The target is 8-oxo-dGTP diphosphatase from Cyanophyceae.

Target sequence: MTFPSKHKQIGVAVIINDQGEVLIDRRPVGGSFGGLWEFPGGKLEPGETAAECIVREVREEIAIEVAVGESLITIDHSYPQVRLTLYVHLCQYLSGQPQTIACEEIRWVAITDLGEYRFPKANGEIIQALRQKFLS

Starting minibinder sequence: SLAVLQSYYDSGFLSMMDNEQRVKFGAHLDELLRQLEAGEITDEEAERQVNEYITRMFDESDQ

Predicted structure:
């Protein structure tokens, strides 16, 4: 089995506030396929840990401070073009007012209400892991 | 048809794209959708073109 030479590593933040709500954002995707919601995050920089990436990306995209906690799930996908690894961490909201710096809209959403929002299918594992941890 | 293109939109590829790449990718998918609805291409051809687009995008970003 030949592994792809390209490997993209993504830090993903599941940010939870004192009310147990999760922060989601709606990033721009133009045209007929727009309007999907996602959890904050981005690509790791060289030498960066997932936790460092999450803190940096959340500050840059939303202007808030978070404490990165435990891994919720690590998702590994092998596509013909690229190997993708998503490092998903639970994060505690600490301070700041969320700003739509790199997205169209931000919402705090109860975990029970996540099903009312359209997410990429690839995020379904994150939502399922979150529900298993907090709602079962 | 739309379901084929939606599957690529639903994939993990969006997580690897910045906002500029996402806007361009969305525009590419919109054009393929137009061609599908007009009967100009098949689902198989649309899928081939999306895969080529994704491959080119990641090859260029690795230079």

All structures and outcomes described here are computational predictions, and none is an experimental measurement.

## Round 1: F13I

For F13I, the predicted call is no difference from the parent sequence, meaning the best design so far (here, the start). In helix 2, binder Phe13 rests against target Tyr79 and Val82. Isoleucine keeps the Tyr79 contact but no longer reaches Val82, which suggests that the aromatic ring is dispensable. The mutation is not carried forward.

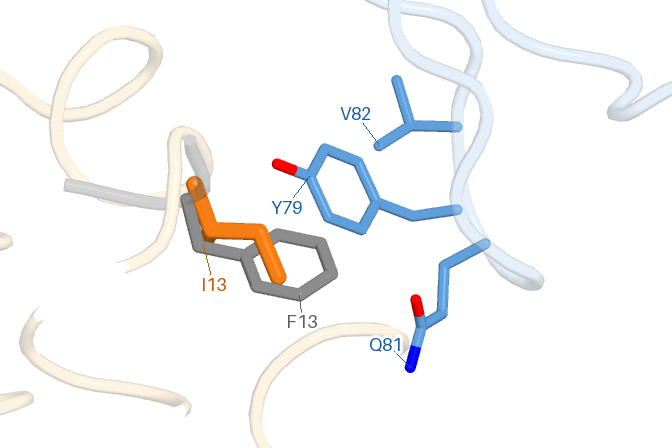
F13I beside target Tyr79, Gln81 and Val82, with the old side chain in gray, the new one in orange and target residues in blue. Each close-up shows one of several predicted models, with close polar atoms joined by dashes; a bond that most other predictions lack is treated as absent in the text.

## Round 2: D30E

In short, D30E is expected to leave binding unchanged. Binder Asp30, in helix 3, lies against target loop residues Gly31 and Ser32 and hydrogen-bonds to the serine's backbone and side chain. The longer glutamate preserves these interactions and also reaches target Phe33, while contacts elsewhere are both gained and lost. Either carboxylate appears to suit this loop, and Asp30 stays.

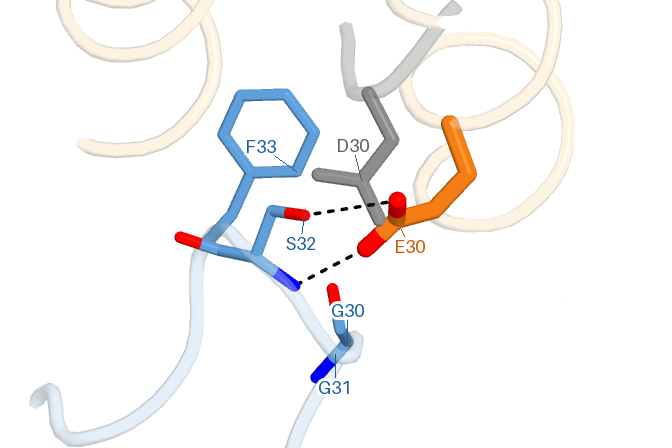
D30E with target Gly30, Gly31, Ser32 and Phe33.

## Round 3: D10V

Computed affinity following D10V turns out about the same. Binder Asp10, in helix 1, contacts target Lys121 and forms backbone-to-backbone hydrogen bonds with Lys121 and Ala122. Valine gives up those bonds and sits against Ala122.

The surrounding interface also rearranges. Among other changes, binder Met16 leaves target Val82 and Leu84, binder Tyr8 meets target Tyr79, and binder Ser11 hydrogen-bonds to target Asn123. The gains may offset the losses. The parent sequence keeps Asp10.

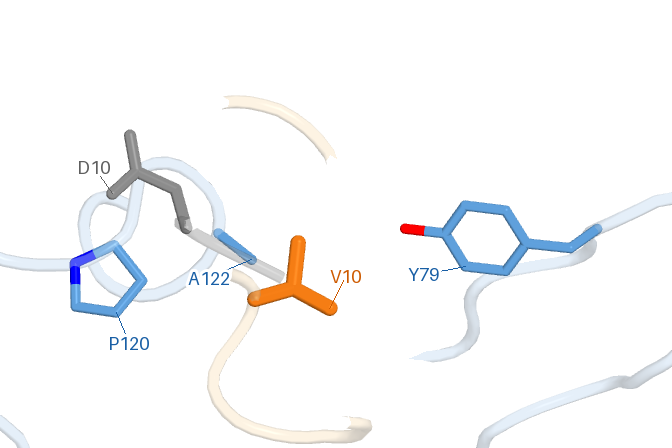
D10V near target Tyr79, Pro120 and Ala122, with the old binder superposed on the new pose.

## Round 4: F13S

Variant F13S has a modelled affinity similar to that of the parent sequence. Serine removes the ring's nonpolar contacts with target Tyr79 and Val82, and its backbone hydrogen-bonds to Tyr79 instead. Target Gln81 exchanges its contacts with binder Asn51 and Ile54 for contact with binder Thr55. Together with F13I, this suggests that position 13 tolerates quite different side chains. Phe13 is retained.

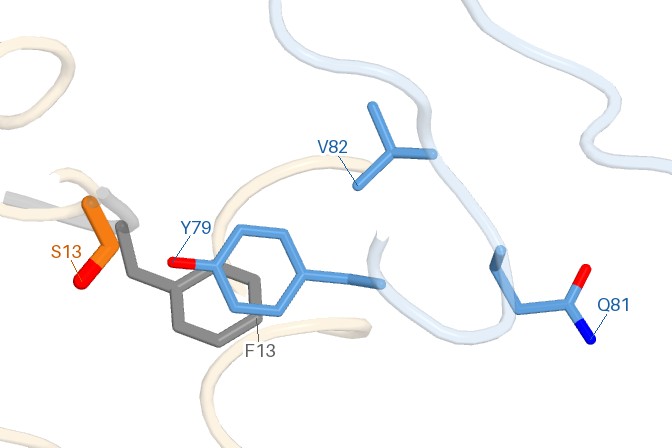
F13S with target Tyr79, Gln81 and Val82.

## Round 5: V23H

V23H, compared with the parent sequence, is predicted to preserve affinity for the target. Binder Val23, in helix 3, only grazes target Gly30, and the larger, more polar histidine does likewise. The position probably lies too near the edge of the interface for this exchange to matter, and valine stays.

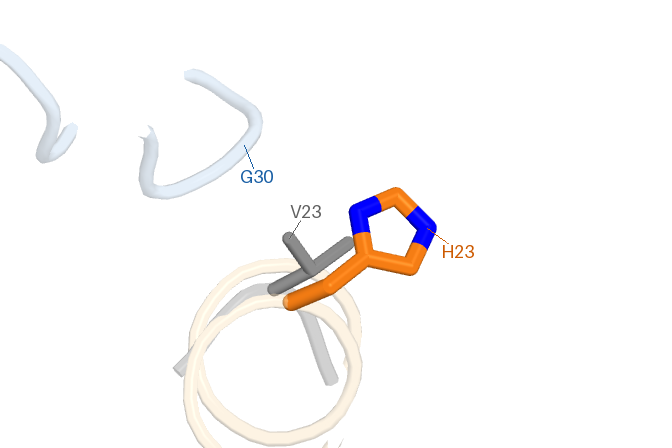
V23H next to target Gly30.

## Round 6: D10Q

The prediction for D10Q is no appreciable difference. Glutamine maintains the backbone hydrogen bonds to target Lys121 and Ala122, still lies against Lys121, and adds a hydrogen bond to that residue's backbone. A neutral amide serves about as well as the carboxylate, so negative charge seems unnecessary here despite the neighbouring lysine. The mutation is not adopted.

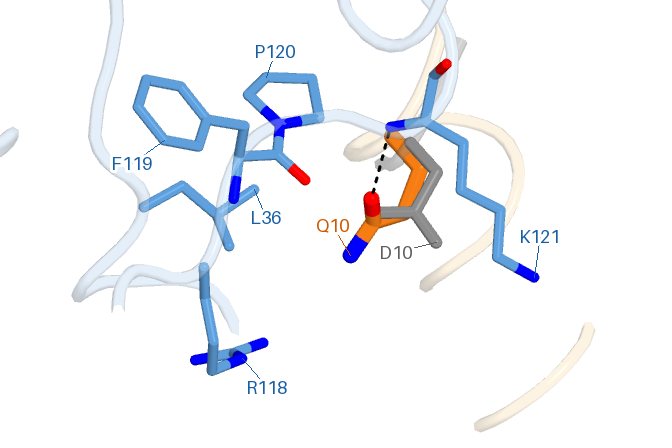
D10Q among target Leu36, Arg118, Phe119, Pro120 and Lys121.

## Round 7: D59P

In brief, D59P likely brings no change in predicted binding. Binder Asp59, in helix 4, forms a salt bridge with target Lys6, whereas proline hardly reaches that lysine. Elsewhere, binder Leu33 gains contact with target Phe33. Proline usually disrupts helices, but it may cost little this close to the binder's C-terminus, and the salt bridge appears expendable. Asp59 remains.

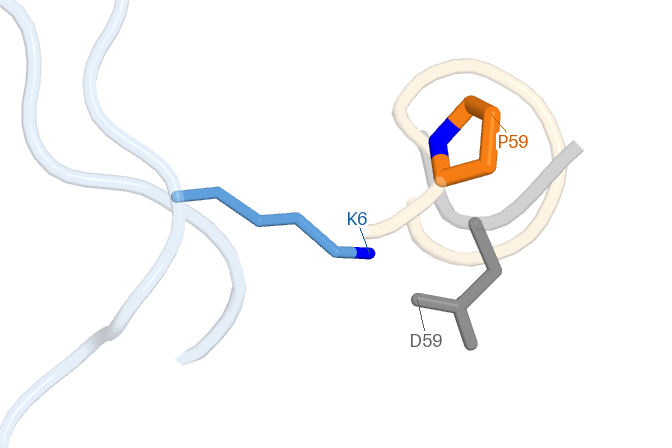
D59P next to target Lys6.

## Round 8: R22V

Modelled affinity after R22V is essentially unchanged. Binder Arg22, in helix 3, forms a salt bridge with target Glu38 but also lies against the like-charged target Arg27. Valine removes both attraction and repulsion while still touching Arg27, which now hydrogen-bonds to binder Asn19 and the backbones of binder Leu14 and Met17. These effects plausibly cancel, and Arg22 is kept.

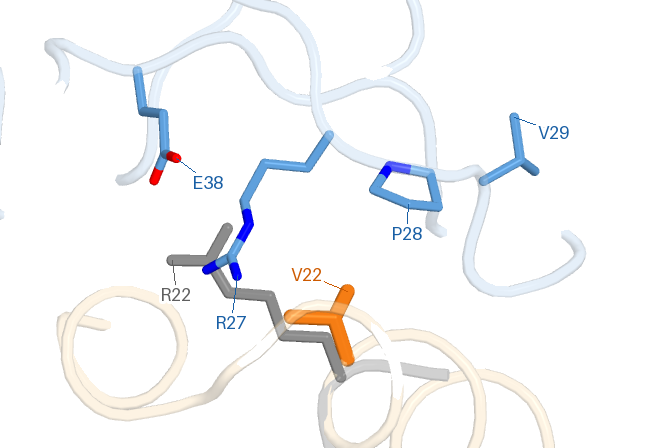
R22V with target Arg27, Pro28, Val29 and Glu38.

## Round 9: S61D

Variant S61D shows higher predicted affinity than the parent sequence. Binder Ser61, in helix 4, makes only marginal contact with target Lys8. Aspartate forms salt bridges with target Lys8 and Lys43, both on strands, and the backbone of binder Met16 gains a hydrogen bond to Lys43. Placing a carboxylate beside these positive side chains is the likely source of the gain. S61D is carried forward into the parent sequence.

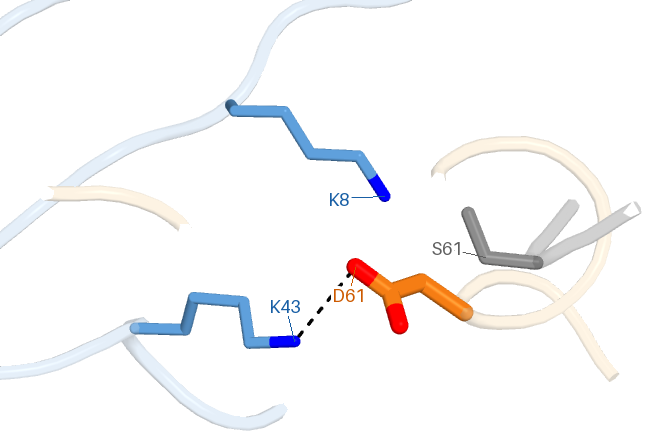
S61D with target Lys8 and Lys43.

## Round 10: D30G

D30G, compared with the new parent sequence, is predicted to reduce affinity. Glycine loses the contact with target Gly31 and the hydrogen bonds to target Ser32, and merely brushes Phe33. Binder Asp10 also trades some of its contacts with target Lys121 and Ala122 for a salt bridge with target Arg118.

Since glutamate is tolerated, position 30 probably needs a side chain that can hydrogen-bond to the loop. Glycine may also destabilize helix 3. Asp30 is retained.

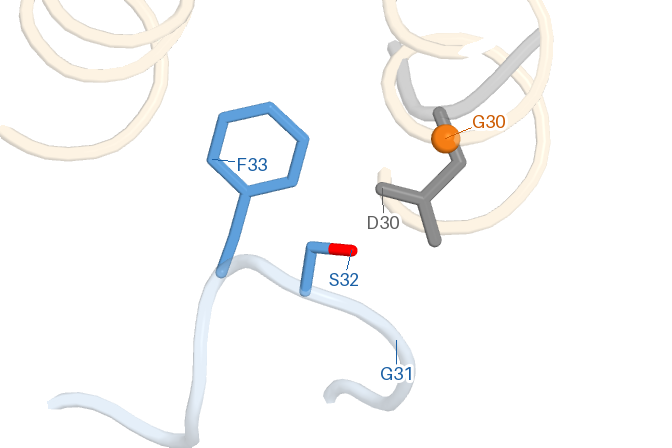
D30G with target Gly31, Ser32 and Phe33.

## Round 11: N51L

For N51L, the computed call is worse. Binder Asn51, in helix 4, hydrogen-bonds to target Gln81. The leucine side chain cannot do so and finds no stable partner on the target. The bond from binder Met16 to target Lys43 also disappears, and binder Asp10 shifts as in round 10.

The missing Gln81 bond may contribute, but F13S loses it without penalty, so it is unlikely to be the whole explanation. Asn51 stays.

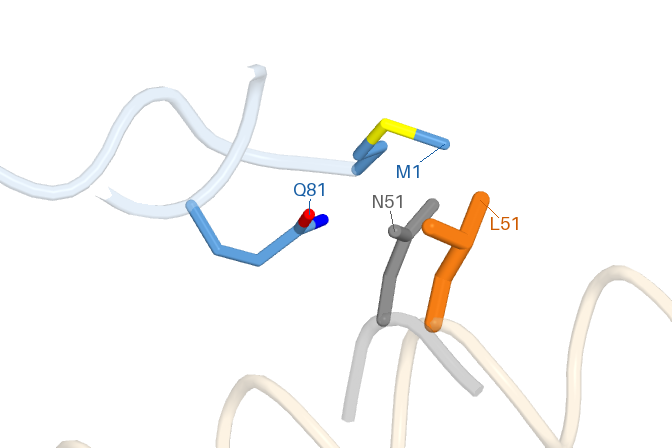
N51L with target Met1 and Gln81.

## Round 12: Y9V

Put briefly, Y9V is expected to improve binding. Binder Tyr9, in helix 1, contacts target Val29, Phe33 and Leu36 and hydrogen-bonds to the Phe33 backbone. Valine keeps only the nonpolar contacts with Phe33 and Leu36. Binder Leu14 now meets target Val29 and binder Asp10 gains a hydrogen bond to the target Lys121 backbone, although binder Met16 loses its bond to target Lys43.

The smaller side chain may let neighbouring residues settle more closely onto the target. Y9V joins S61D in the parent sequence.

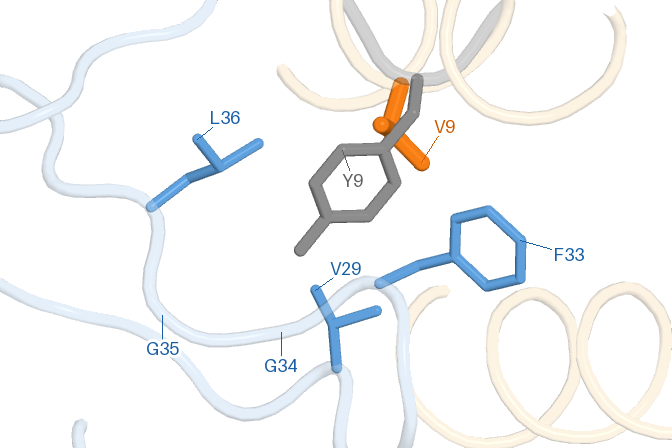
Y9V among target Val29, Phe33, Gly34, Gly35 and Leu36.

## Round 13: L29I

Predicted affinity following L29I turns out lower. Both leucine and isoleucine touch target Phe33 from this position in helix 3, but other contacts loosen: binder Leu33 leaves target Phe33, binder Val9 leaves target Leu36, and binder Phe13 leaves target Gln81. A new hydrogen bond from binder Asn19 to target Arg27 apparently does not compensate. Isoleucine branches closer to the backbone, which may disturb the nonpolar cluster around Phe33. Leu29 is kept.

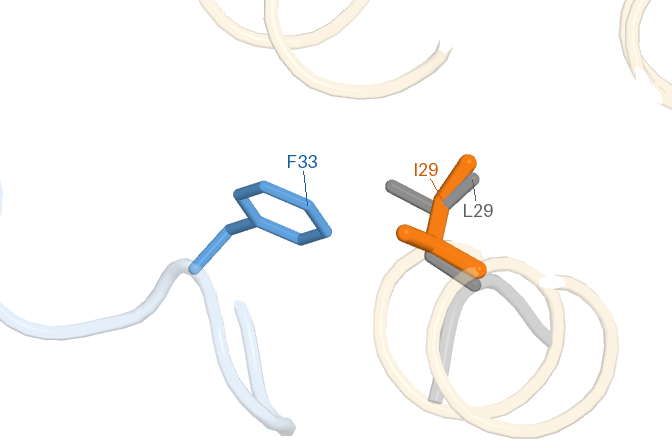
L29I next to target Phe33.

## Round 14: D10A

Variant D10A has far lower computed affinity than the parent sequence. Alanine retains the backbone-to-backbone bonds with target Lys121 and Ala122, but loses the side chain's contact with Lys121 and its hydrogen bond to that residue's backbone. Binder Phe13 and Phe58 also separate from target Gln81 and Lys8, respectively.

Loss of charge alone is an unlikely cause, because glutamine and valine are tolerated, albeit in an earlier parent sequence. Alanine may be too small for the site, or the side-chain hydrogen bond may matter more once Val9 is present. The contacts do not fully explain so large a drop. Asp10 remains.

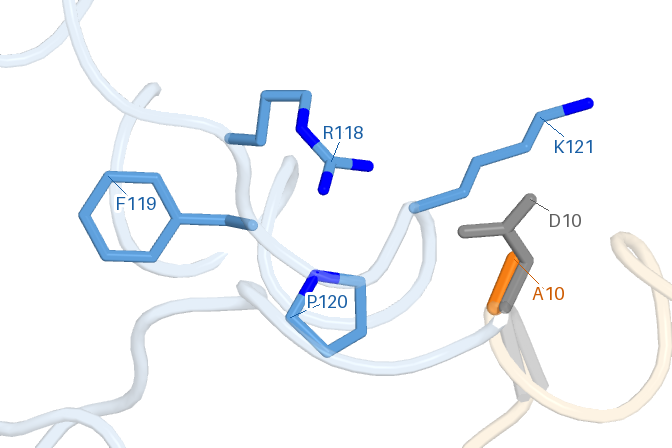
D10A with target Arg118, Phe119, Pro120 and Lys121.

## Round 15: D62Q

Relative to the parent sequence, D62Q is predicted to preserve affinity. Binder Asp62, in helix 4, forms salt bridges with target Lys6 and Lys8. Glutamine loses them but stays against Lys6, and binder Met16 regains its backbone bond to target Lys43. The nearby binder Asp59 and Asp61 may supply enough negative charge for these lysines. The mutation is not carried forward.

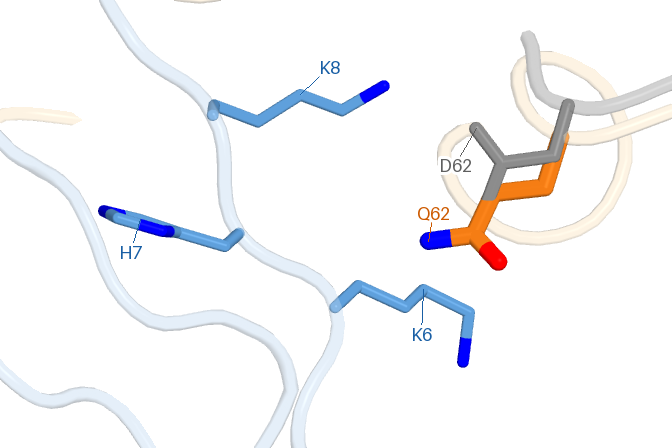
D62Q with target Lys6, His7 and Lys8.

## Round 16: R22W

The modelled call on R22W is worse. Tryptophan remains against target Arg27 and hydrogen-bonds to the backbone of target Pro28, but forfeits the salt bridge with target Glu38. Although some new contacts form elsewhere, binder Leu14 and Met16 lose touch with target Val29 and Tyr79, respectively.

Valine gives up the same salt bridge without penalty in round 8, so the bulk of the indole ring is the more plausible cause. Arg22 stays.

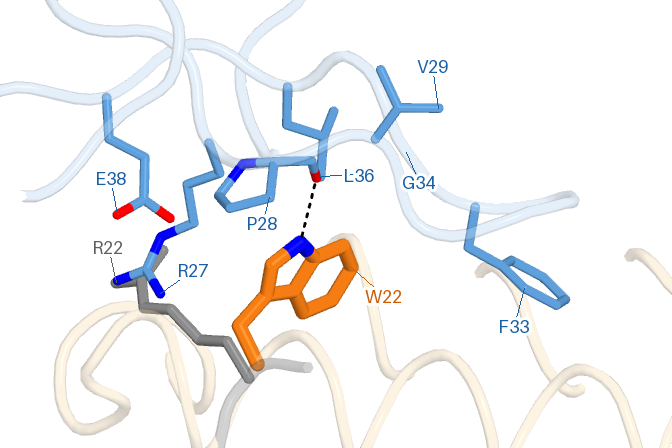
R22W among target Arg27, Pro28, Val29, Phe33, Gly34, Leu36 and Glu38.

## Round 17: F58L

In short, better binding is predicted for F58L. Binder Phe58, in helix 4, lies against target Lys6, Lys8 and Val82. Leucine keeps these partners and adds target Gln81. Meanwhile, binder Phe13 releases Gln81, and binder Met16 releases target Lys8 and Tyr79. A smaller aliphatic side chain may fit this surface better than a flat ring, though the mixed contact changes leave the reason uncertain. F58L is carried forward.

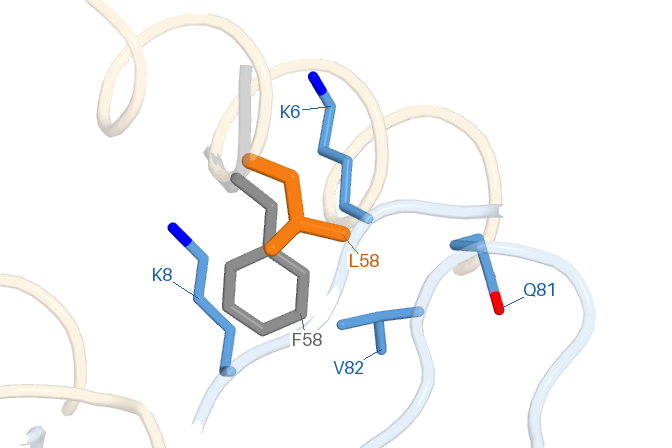
F58L with target Lys6, Lys8, Gln81 and Val82.

## Final design and target preferences

The best design overall is Y9V/F58L/S61D. It is predicted to bind far better than the start, and its interface is modelled with confidence.

Final sequence: SLAVLQSYVDSGFLSMMDNEQRVKFGAHLDELLRQLEAGEITDEEAERQVNEYITRMLDEDDQ

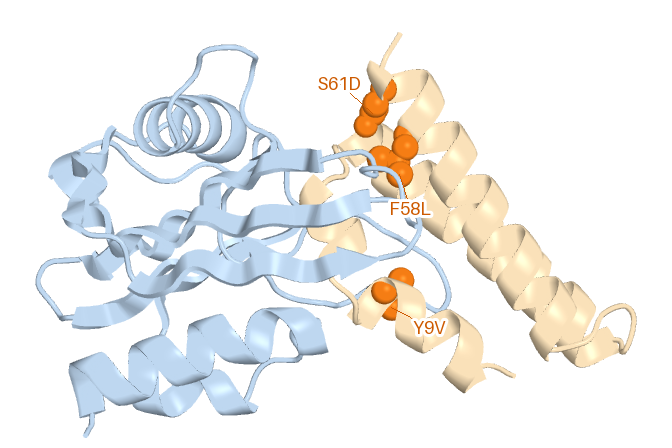
The final complex, with the target in pale blue, the binder in pale orange and the side chains of Y9V/F58L/S61D as orange spheres.

The predictions favor a closely fitted nonpolar cluster around the target loop bearing Phe33. Binder Leu2, Leu5, Gln6, Val9, Leu29 and Leu33 surround that residue, while binder Val9 and Leu14 also cover target Leu36 and Val29, respectively. Shape appears to matter here, with valine preferred to tyrosine at binder position 9 and leucine to isoleucine at 29. Beside this cluster, aspartate or glutamate at binder position 30 supplies hydrogen bonds to target Ser32.

Along binder helix 4, the predictions favor leucine at 58 against target Gln81 and Val82, the polar asparagine at 51 beside Gln81, and aspartate at 61 facing target Lys8 and Lys43. Binder position 10 meets target Lys121 and Ala122 and is well served by aspartate, with glutamine and valine tolerated in the starting design. Binder positions 13, 23, 59 and 62 accept the single mutations tried.

The changes to avoid, on these predictions, are shrinking binder position 10 to alanine or 30 to glycine, placing isoleucine at 29 or leucine at 51, and introducing a bulky tryptophan at 22, where arginine and valine fare alike.